Shaping a helical minibinder against a Panacea domain-containing protein

This site on a Panacea domain-containing protein from Bacillota mixes aromatic side chains with loops that expose their backbone. A binder has to cover the greasy rings while finding partners for the polar groups it takes away from water. Every structure and binding effect described here is computed rather than measured.

Target sequence: MYKALDIARYILYIYTQMGLPITNLKLQKMLYFVQRESLRVNDEAMFKEVIEAWQFGPVVPEVYYRYAGYGGMKIEVFEDPKIYINSNDINLIDNVIERYKNQNPWLMVDETHSRGLAWDRACSNCQSFYHPIISLEEIKNYG

Starting binder, 65 residues: MRLSEEERERLIFFLDELLFALDYFYEKIEETGAAKTPEERAEAERAYRRANRLVLAMYEYVVSQ

Co-folded model of the target and the binder:
């Protein structure tokens, strides 16, 4: 199990190498999809940090604030982050990267996201002054 | 006058959502091509960077309390 920030650095590096750098908002969705794939394929979380439901999608807060200086702009990471990720987990992450490289990851999910998917189910308590956590069970089953 | 823990948590929540909304709004402007010229894009970027820096400064201040 890895740190979410290490997975994020790998994702950013690979997208930069592909000439398709991504924003912080897409990065958060990529972290969500990587976690979902890991739970579905390997029955294990890729990272331990919680994913919160914010108003426009899932967020890993530590990662969001690490890259907050970019705002909504593309994030480029040109140097190899020198992070060890085993070959099975690399293949899993690379497959998710390839699957979403040319897509807005929320276009297919946004209309159903508010109506019963993991984000919507976690957000049932959105009347409080905190972000609900999207549980691993919700991510696996209702993504 | 000092903030309570609950007041600090509320401020952090609103700042999180404000930052997220600003980032989302800027990304949508970029996606839709609303800024048609390089000059319009540069002006929009400068305005956005000022707002982003202000929100982050407010966040850092509140967190440090």
């Amino acid at each position: 199990m890895y740190k979410a920030l290490d997975i994020a650095r790998y994702i950013l590096y690979i997208y930069t190498q592909m000439g398709l750098p991504i924003t912080n908002l897409k990065l958060q969705k990529m972290l969500y999809f990587v976690q979902r794939e890991s739970l579905r394929v390997n029955d294990e979380a890729m990272f331990k940090e919680v994913i919160e439901a914010w108003q426009f999608g899932p967020v890993v807060p530590e990662v969001y604030y690490r890259y907050a200086g970019y705002g909504g702009m593309k994030i480029e990471v040109f140097e190899d982050p020198k992070i060890y990720i085993n070959s099975n987990d690399i293949n899993l992450i690379d497959n998710v990267i390839e699957r979403y490289k040319n897509q807005n990851p929320w276009l297919m999910v946004d209309e159903t996201h508010s109506r019963g998917l993991a984000w919507d189910r976690a957000c049932s308590n959105c009347q409080s002054f905190y972000h609900p956590i999207i549980s691993l069970e919700e991510i696996k089953n209702y993504g | 006058m000092r903030l309570s823990e609950e007041e600090r948590e509320r401020l952090i929540f609103f700042l999180d959502e404000l930052l997220f909304a600003l980032d989302y709004f800027y990304e949508k402007i970029e996606e839709t091509g609303a800024a048609k010229t390089p000059e319009e894009r540069a002006e929009a970027e400068r305005a956005y960077r000022r707002a982003n820096r202000l929100v982050l400064a407010m966040y850092e201040y509140v967190v440090s309390q």

The binder presents two helices to this surface. Each variant is made from, and compared with, the best design so far, which I call the template. Mutations are always in the binder.

The first variant pairs E31L in helix 1, where the glutamate grazes target N104, with L56F in helix 2, where the leucine rests against target Y65 and A68. It is predicted to underperform the template. No reliable bound arrangement emerges, so contacts cannot tell us which mutation is responsible, and both are dropped.

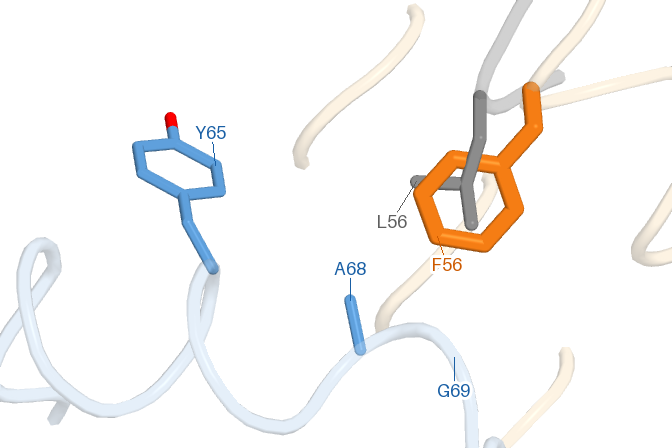
L56F beside target Y65, A68 and G69, with the old side chain gray, the new one orange and target residues blue. Each close-up shows one of several predicted models, with close polar atoms joined by dashes; only those that persist from model to model count as bonds in the text.

Next come F13Y and E27I in helix 1 and Y59R in helix 2. Binder F13 lies against target F129, Y130 and H131; binder E27 hydrogen-bonds to target T23 and touches L25; binder Y59 leans on target Y65. Together the mutations produce tighter predicted binding, and all enter the template. The new tyrosine keeps the same neighbors, isoleucine gives up the hydrogen bond but adds target G72, and arginine hydrogen-bonds to target Y65. Burying less charge beside target L25 may help, although no mutation is isolated.

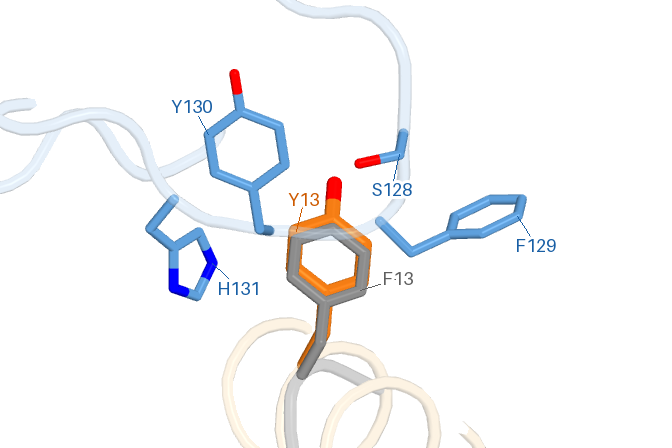
F13Y beside target F129, Y130 and H131.

Y48H changes a helix 2 tyrosine that touches target G71 and M73 and hydrogen-bonds to the backbone of G72. The prediction is that it strengthens binding greatly, and it is carried forward. Histidine keeps the backbone bond and the contact with target G71, while losing M73 in this model. I suspect the shorter ring reaches this glycine-rich loop with less crowding, but contacts alone do not explain so large a gain.

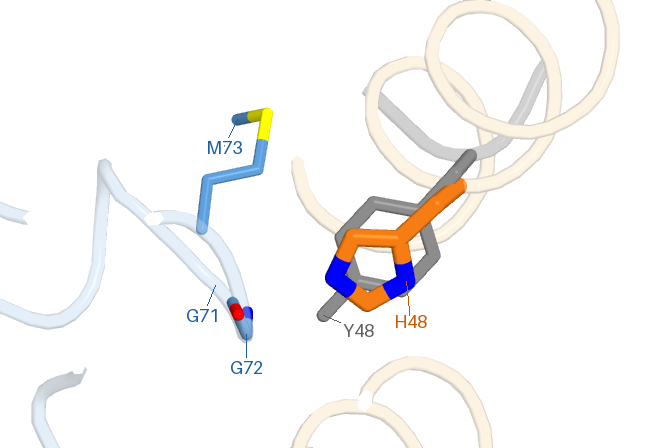
Y48H beside target G71, G72 and M73.

R10E and F20L both fall in helix 1. The arginine touches target F129, while the phenylalanine nestles among target L25, W54, F56, G57, V59 and Y64. The variant shows essentially no change in computed affinity, so the template stands. Glutamate still meets target F129, and leucine retains W54, F56 and Y64, which may be the part of the pocket that counts most.

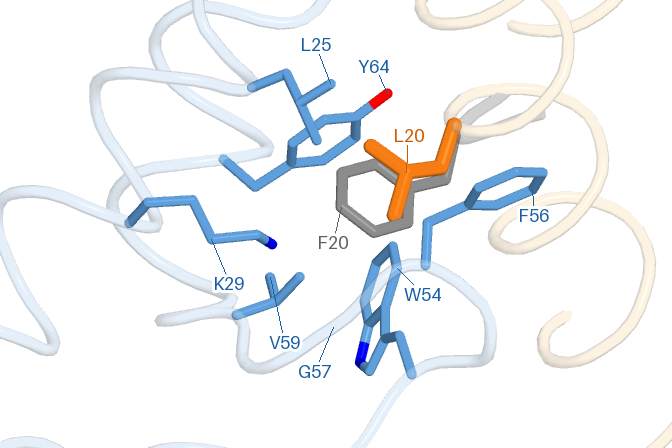
F20L among target L25, W54, F56, V59 and Y64.

Another variant combines R10E, beside target F129, with E45K and R49M, at two helix 2 positions touching target M73. It is modelled to engage the target about as strongly as the template does, and is set aside. The glutamate and lysine keep their predecessors' partners, while methionine shifts to target Y70. Two charge reversals with little net effect suggest that these contacts depend little on charge.

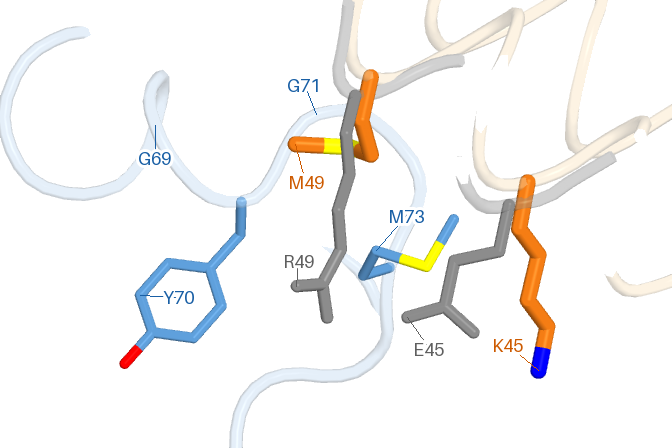
R49M and E45K near target Y70 and M73.

With F20L alone, replacing the ring in the target's aromatic pocket, predicted binding stays about where it was. Leucine reaches target L25, W54, F56 and Y64 but not G57 or V59. A branched hydrophobic side chain apparently suffices here, though the template keeps phenylalanine.

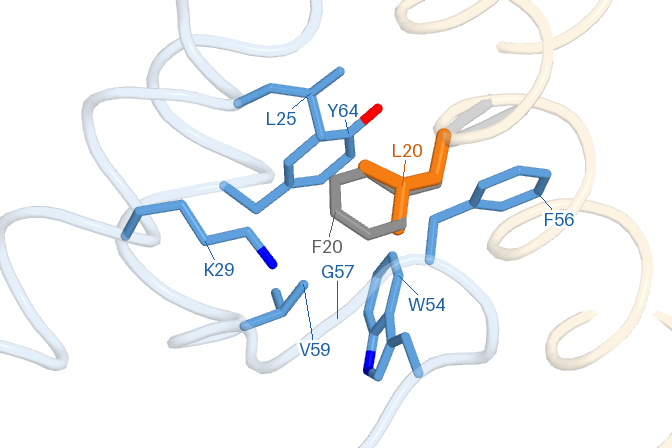
F20L among target L25, W54, F56, G57, V59 and Y64.

R10E and Y13F alter two residues on the target's F129 loop, and come with E31D, where the glutamate now hydrogen-bonds to target W106. This binder is predicted to roughly match the template and is not kept. All three positions hold their contacts, suggesting that neither the tyrosine hydroxyl nor the longer acid is essential.

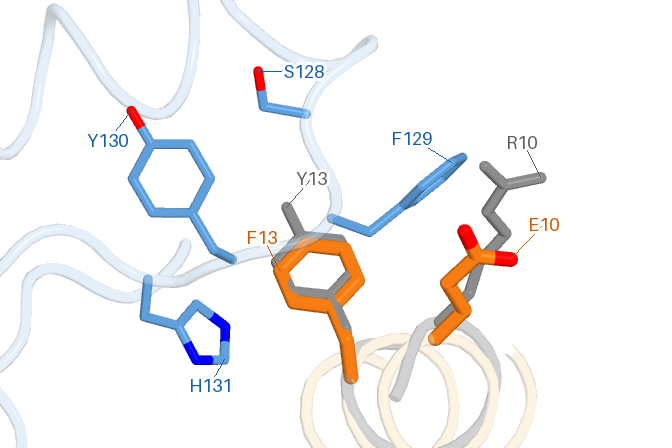
Y13F and R10E beside target F129, Y130 and H131.

Y13F is then combined with A21G and L56V. The tyrosine lies along target F129 to H131, the helix 1 alanine touches target F56, and the leucine meets target A68. The set produces looser predicted binding and is discarded. Phenylalanine and valine keep those partners, but glycine hardly reaches target F56. Both glycine and valine favor helices less than the residues they replace, which could contribute, though their effects cannot be separated.

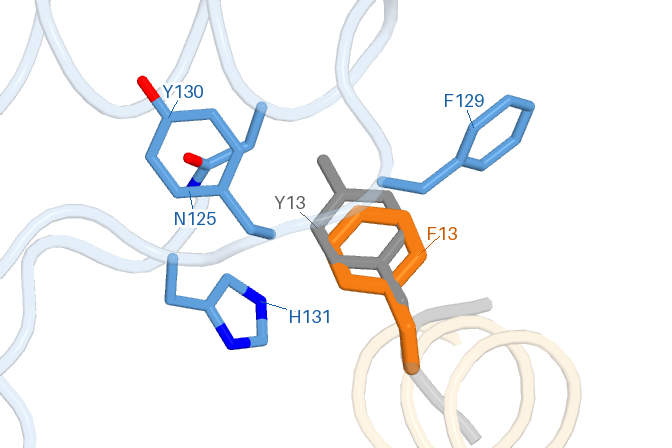
Y13F near target N125, F129, Y130 and H131.

R10Y, F14M and D16H cluster early in helix 1. The arginine and phenylalanine both touch target F129, and the aspartate lies against target W54 while hydrogen-bonding to Y65. The variant shows a large loss of computed affinity and is dropped. Tyrosine and histidine preserve their positions' contacts, but methionine finds no lasting partner, and binder R59 loses its hydrogen bond to target Y65. Uncovering target F129 or disturbing the polar network around Y65 could each be costly.

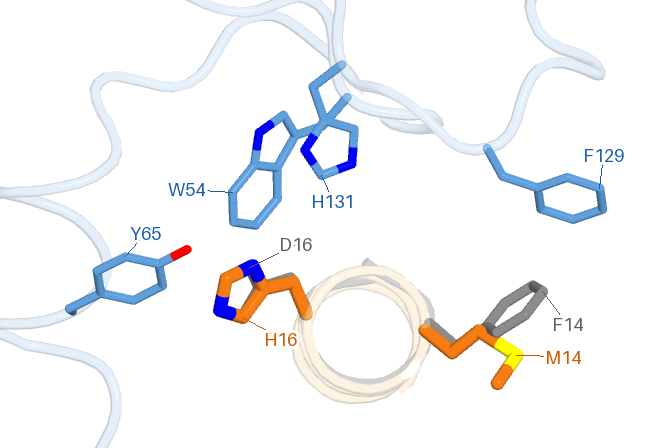
D16H and F14M near target W54, Y65, F129 and H131.

E17F replaces a helix 1 glutamate that hydrogen-bonds to target H131 and the backbone of Q55, while R59K replaces the arginine bonded to target Y65. This variant is expected to engage the target less strongly than the template, which stays. Phenylalanine touches target Q55 and F56, and lysine remains beside Y65, but those hydrogen bonds vanish, and binder F14 leaves target F129. The new ring contact presumably fails to repay these losses.

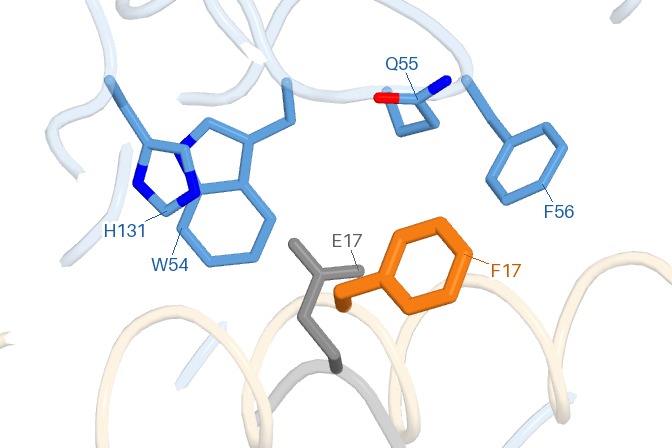
E17F among target W54, Q55, F56 and H131.

R10E, at the target F129 contact, now comes with I29A, at a helix 1 position with no persistent partner on the target. The calculation leaves binding about unchanged, and neither is adopted. Alanine also stays clear of the target, yet binder E17 gains target W54 and binder F25 gains target F56, while binder E31 loses its bond to target W106. These shifts may offset one another.

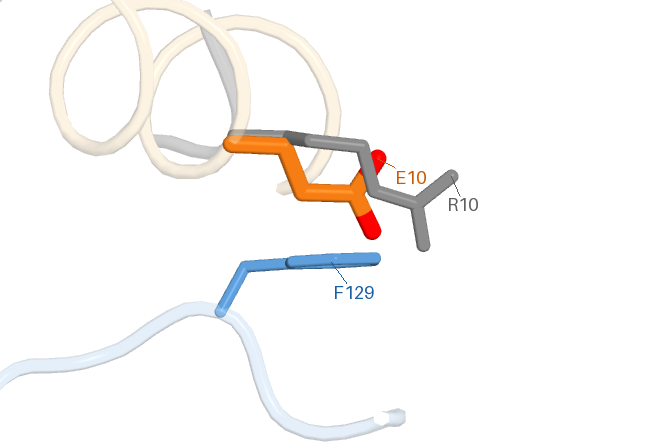
R10E beside target F129.

When F20L in the aromatic pocket is joined by R49M, where the arginine touches target M73, modelled binding holds roughly level and the template is retained. Leucine again contacts target L25, W54, F56 and Y64, and methionine spans target Y70 and M73. Both positions seem to accept aliphatic replacements without profiting from them.

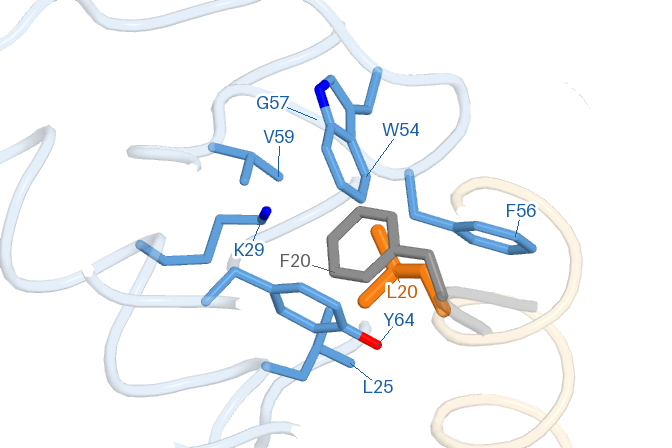
F20L surrounded by target L25, W54, F56 and Y64.

A21G and I29A trim two helix 1 side chains, the alanine against target F56 and the isoleucine outside the interface. This binder is predicted to outperform the template and replaces it. Glycine only brushes target F56, but binder F25 now reaches that ring, binder E17 meets target W54, and binder T32 meets target W106. Less bulk may let the helix settle differently. Neither mutation gave a gain in its earlier company, so the credit belongs to the pair.

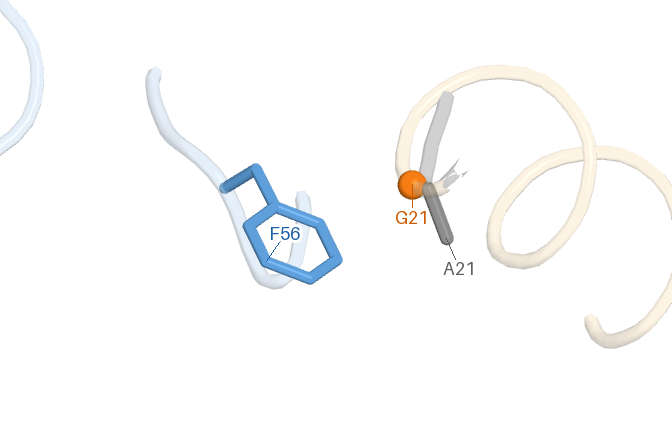
A21G beside target F56.

H48D and N52Y sit a turn apart in helix 2. The histidine hydrogen-bonds to the target's G72 backbone and, in this template, touches M73; the asparagine bonds to the target's A68 backbone. The pair produces far looser predicted binding and is rejected. Aspartate keeps the bond to target G72 but loses M73. Tyrosine trades the backbone bond for one to target Y64, and binder D23 and I27 both lose target G72. A bulky ring may prop the binder off this loop, or a carboxylate may be costly to bury there.

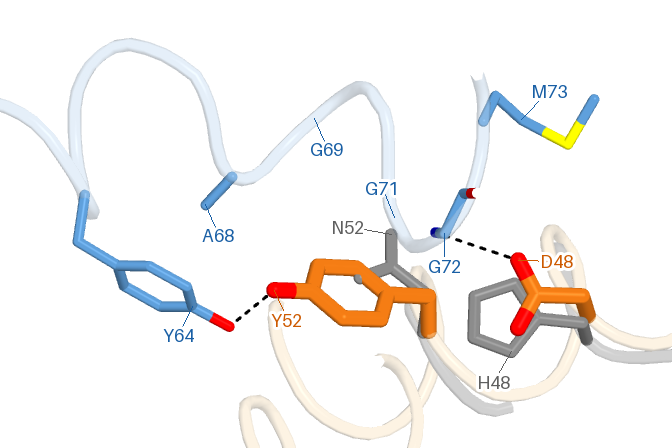
N52Y and H48D near target Y64, A68, G71, G72 and M73.

F20I changes the pocket phenylalanine, and E31Q the glutamate lying against target W106. The variant shows no real change in predicted affinity and is not taken up. Isoleucine contacts target L25, W54, Q55, F56 and Y64, whereas glutamine merely skims target N104 and P105. As with leucine, hydrophobic filling seems to matter more than aromaticity.

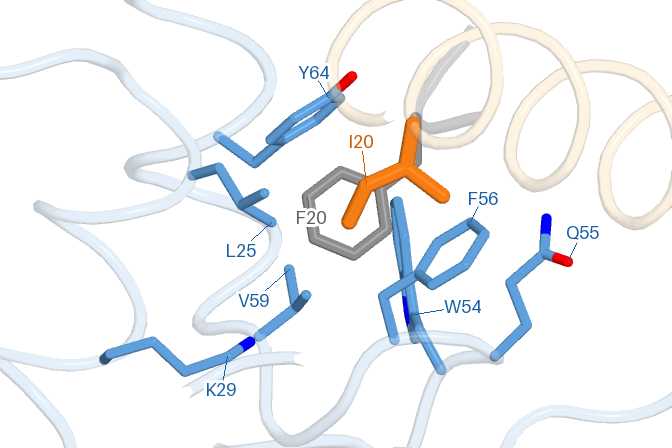
F20I among target L25, W54, Q55, F56 and Y64.

D23E lengthens a helix 1 acid that hydrogen-bonds to target Y64 and lies against G71 and G72. It is predicted to weaken binding, so aspartate stays. Glutamate keeps that bond and adds others to the backbone of target N24 and L25, but it leaves G72; binder L19 also loses target Y64, and binder H48 loses target M73. The extra methylene probably buys its hydrogen bonds at the expense of the surrounding fit.

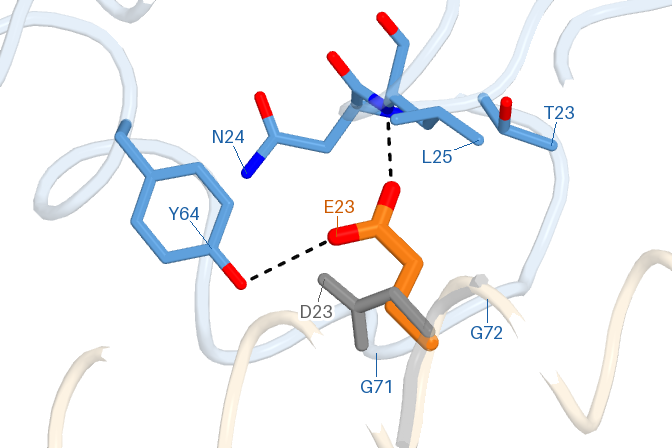
D23E near target N24, L25, Y64, G71 and G72.

E31D alone shortens the acid resting on target W106. The variant is computed to engage the target about as strongly as the template, which is kept. Aspartate maintains the contact and adds a hydrogen bond to the tryptophan, perhaps worth little more than the bond to water it would replace.

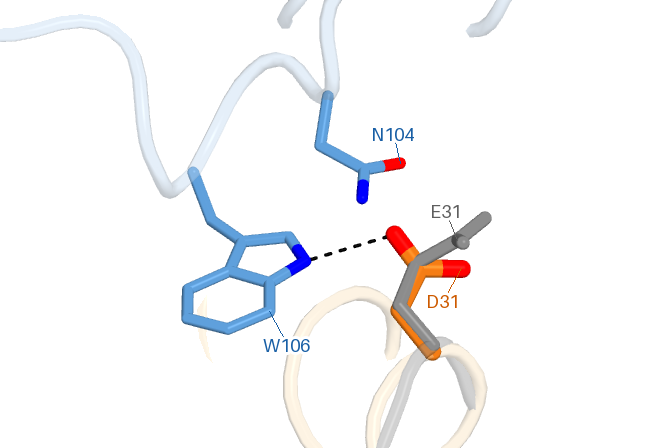
E31D beside target N104 and W106.

E17R reverses the charge of the glutamate bonded to target Q55 and H131, and R59N shortens the side chain bonded to target Y65. Predicted binding stays about where it was, and neither is kept. Arginine holds on to target Q55, asparagine has no consistent contact, and binder D16 picks up a hydrogen bond to target H131. That handover may compensate in a way not seen with E17F and R59K.

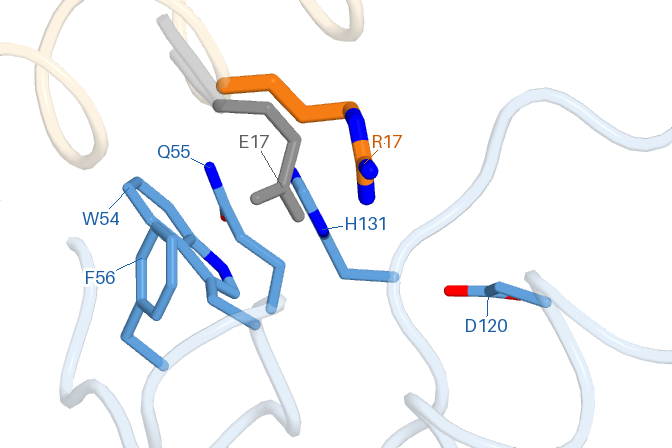
E17R near target W54, Q55, D120 and H131.

The best design overall carries F13Y, A21G, E27I, I29A, Y48H and Y59R. It is predicted to bind far better than the starting binder, and its interface is modelled with confidence.

Final sequence: MRLSEEERERLIYFLDELLFGLDYFYIKAEETGAAKTPEERAEAERAHRRANRLVLAMREYVVSQ

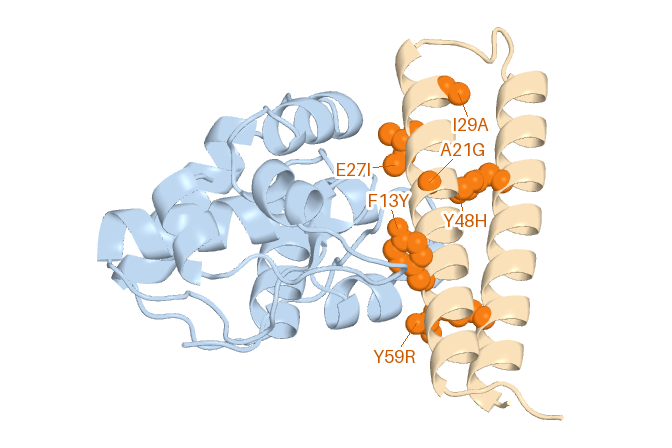
The final complex, with the target pale blue, the binder pale orange and side chains that differ from the start as orange spheres.

The predictions favor a first helix that covers the target's aromatic surface: rings at binder positions 13 and 14 against the target's F129 loop, and phenylalanine, leucine or isoleucine at binder position 20 among target W54, F56 and Y64. Binder D16 and E17 supply hydrogen bonds nearby, and isoleucine at 27 and arginine at 59 are favored as part of a group. Small residues at 21 and 29 help as a pair, while binder positions 10, 31, 45 and 49 tolerate several changes with no predicted gain.

Around the target's A68 to M73 stretch, the models prefer compact polar side chains: histidine at binder position 48 and asparagine at 52 for the exposed backbone, and aspartate at 23 for target Y64. They argue against lengthening that aspartate, or combining an acid at 48 with a large ring at 52. Variants that pull binder F14 away from target F129 also fare poorly, although each carries several mutations. Close fit appears to count for more here than additional hydrogen bonds.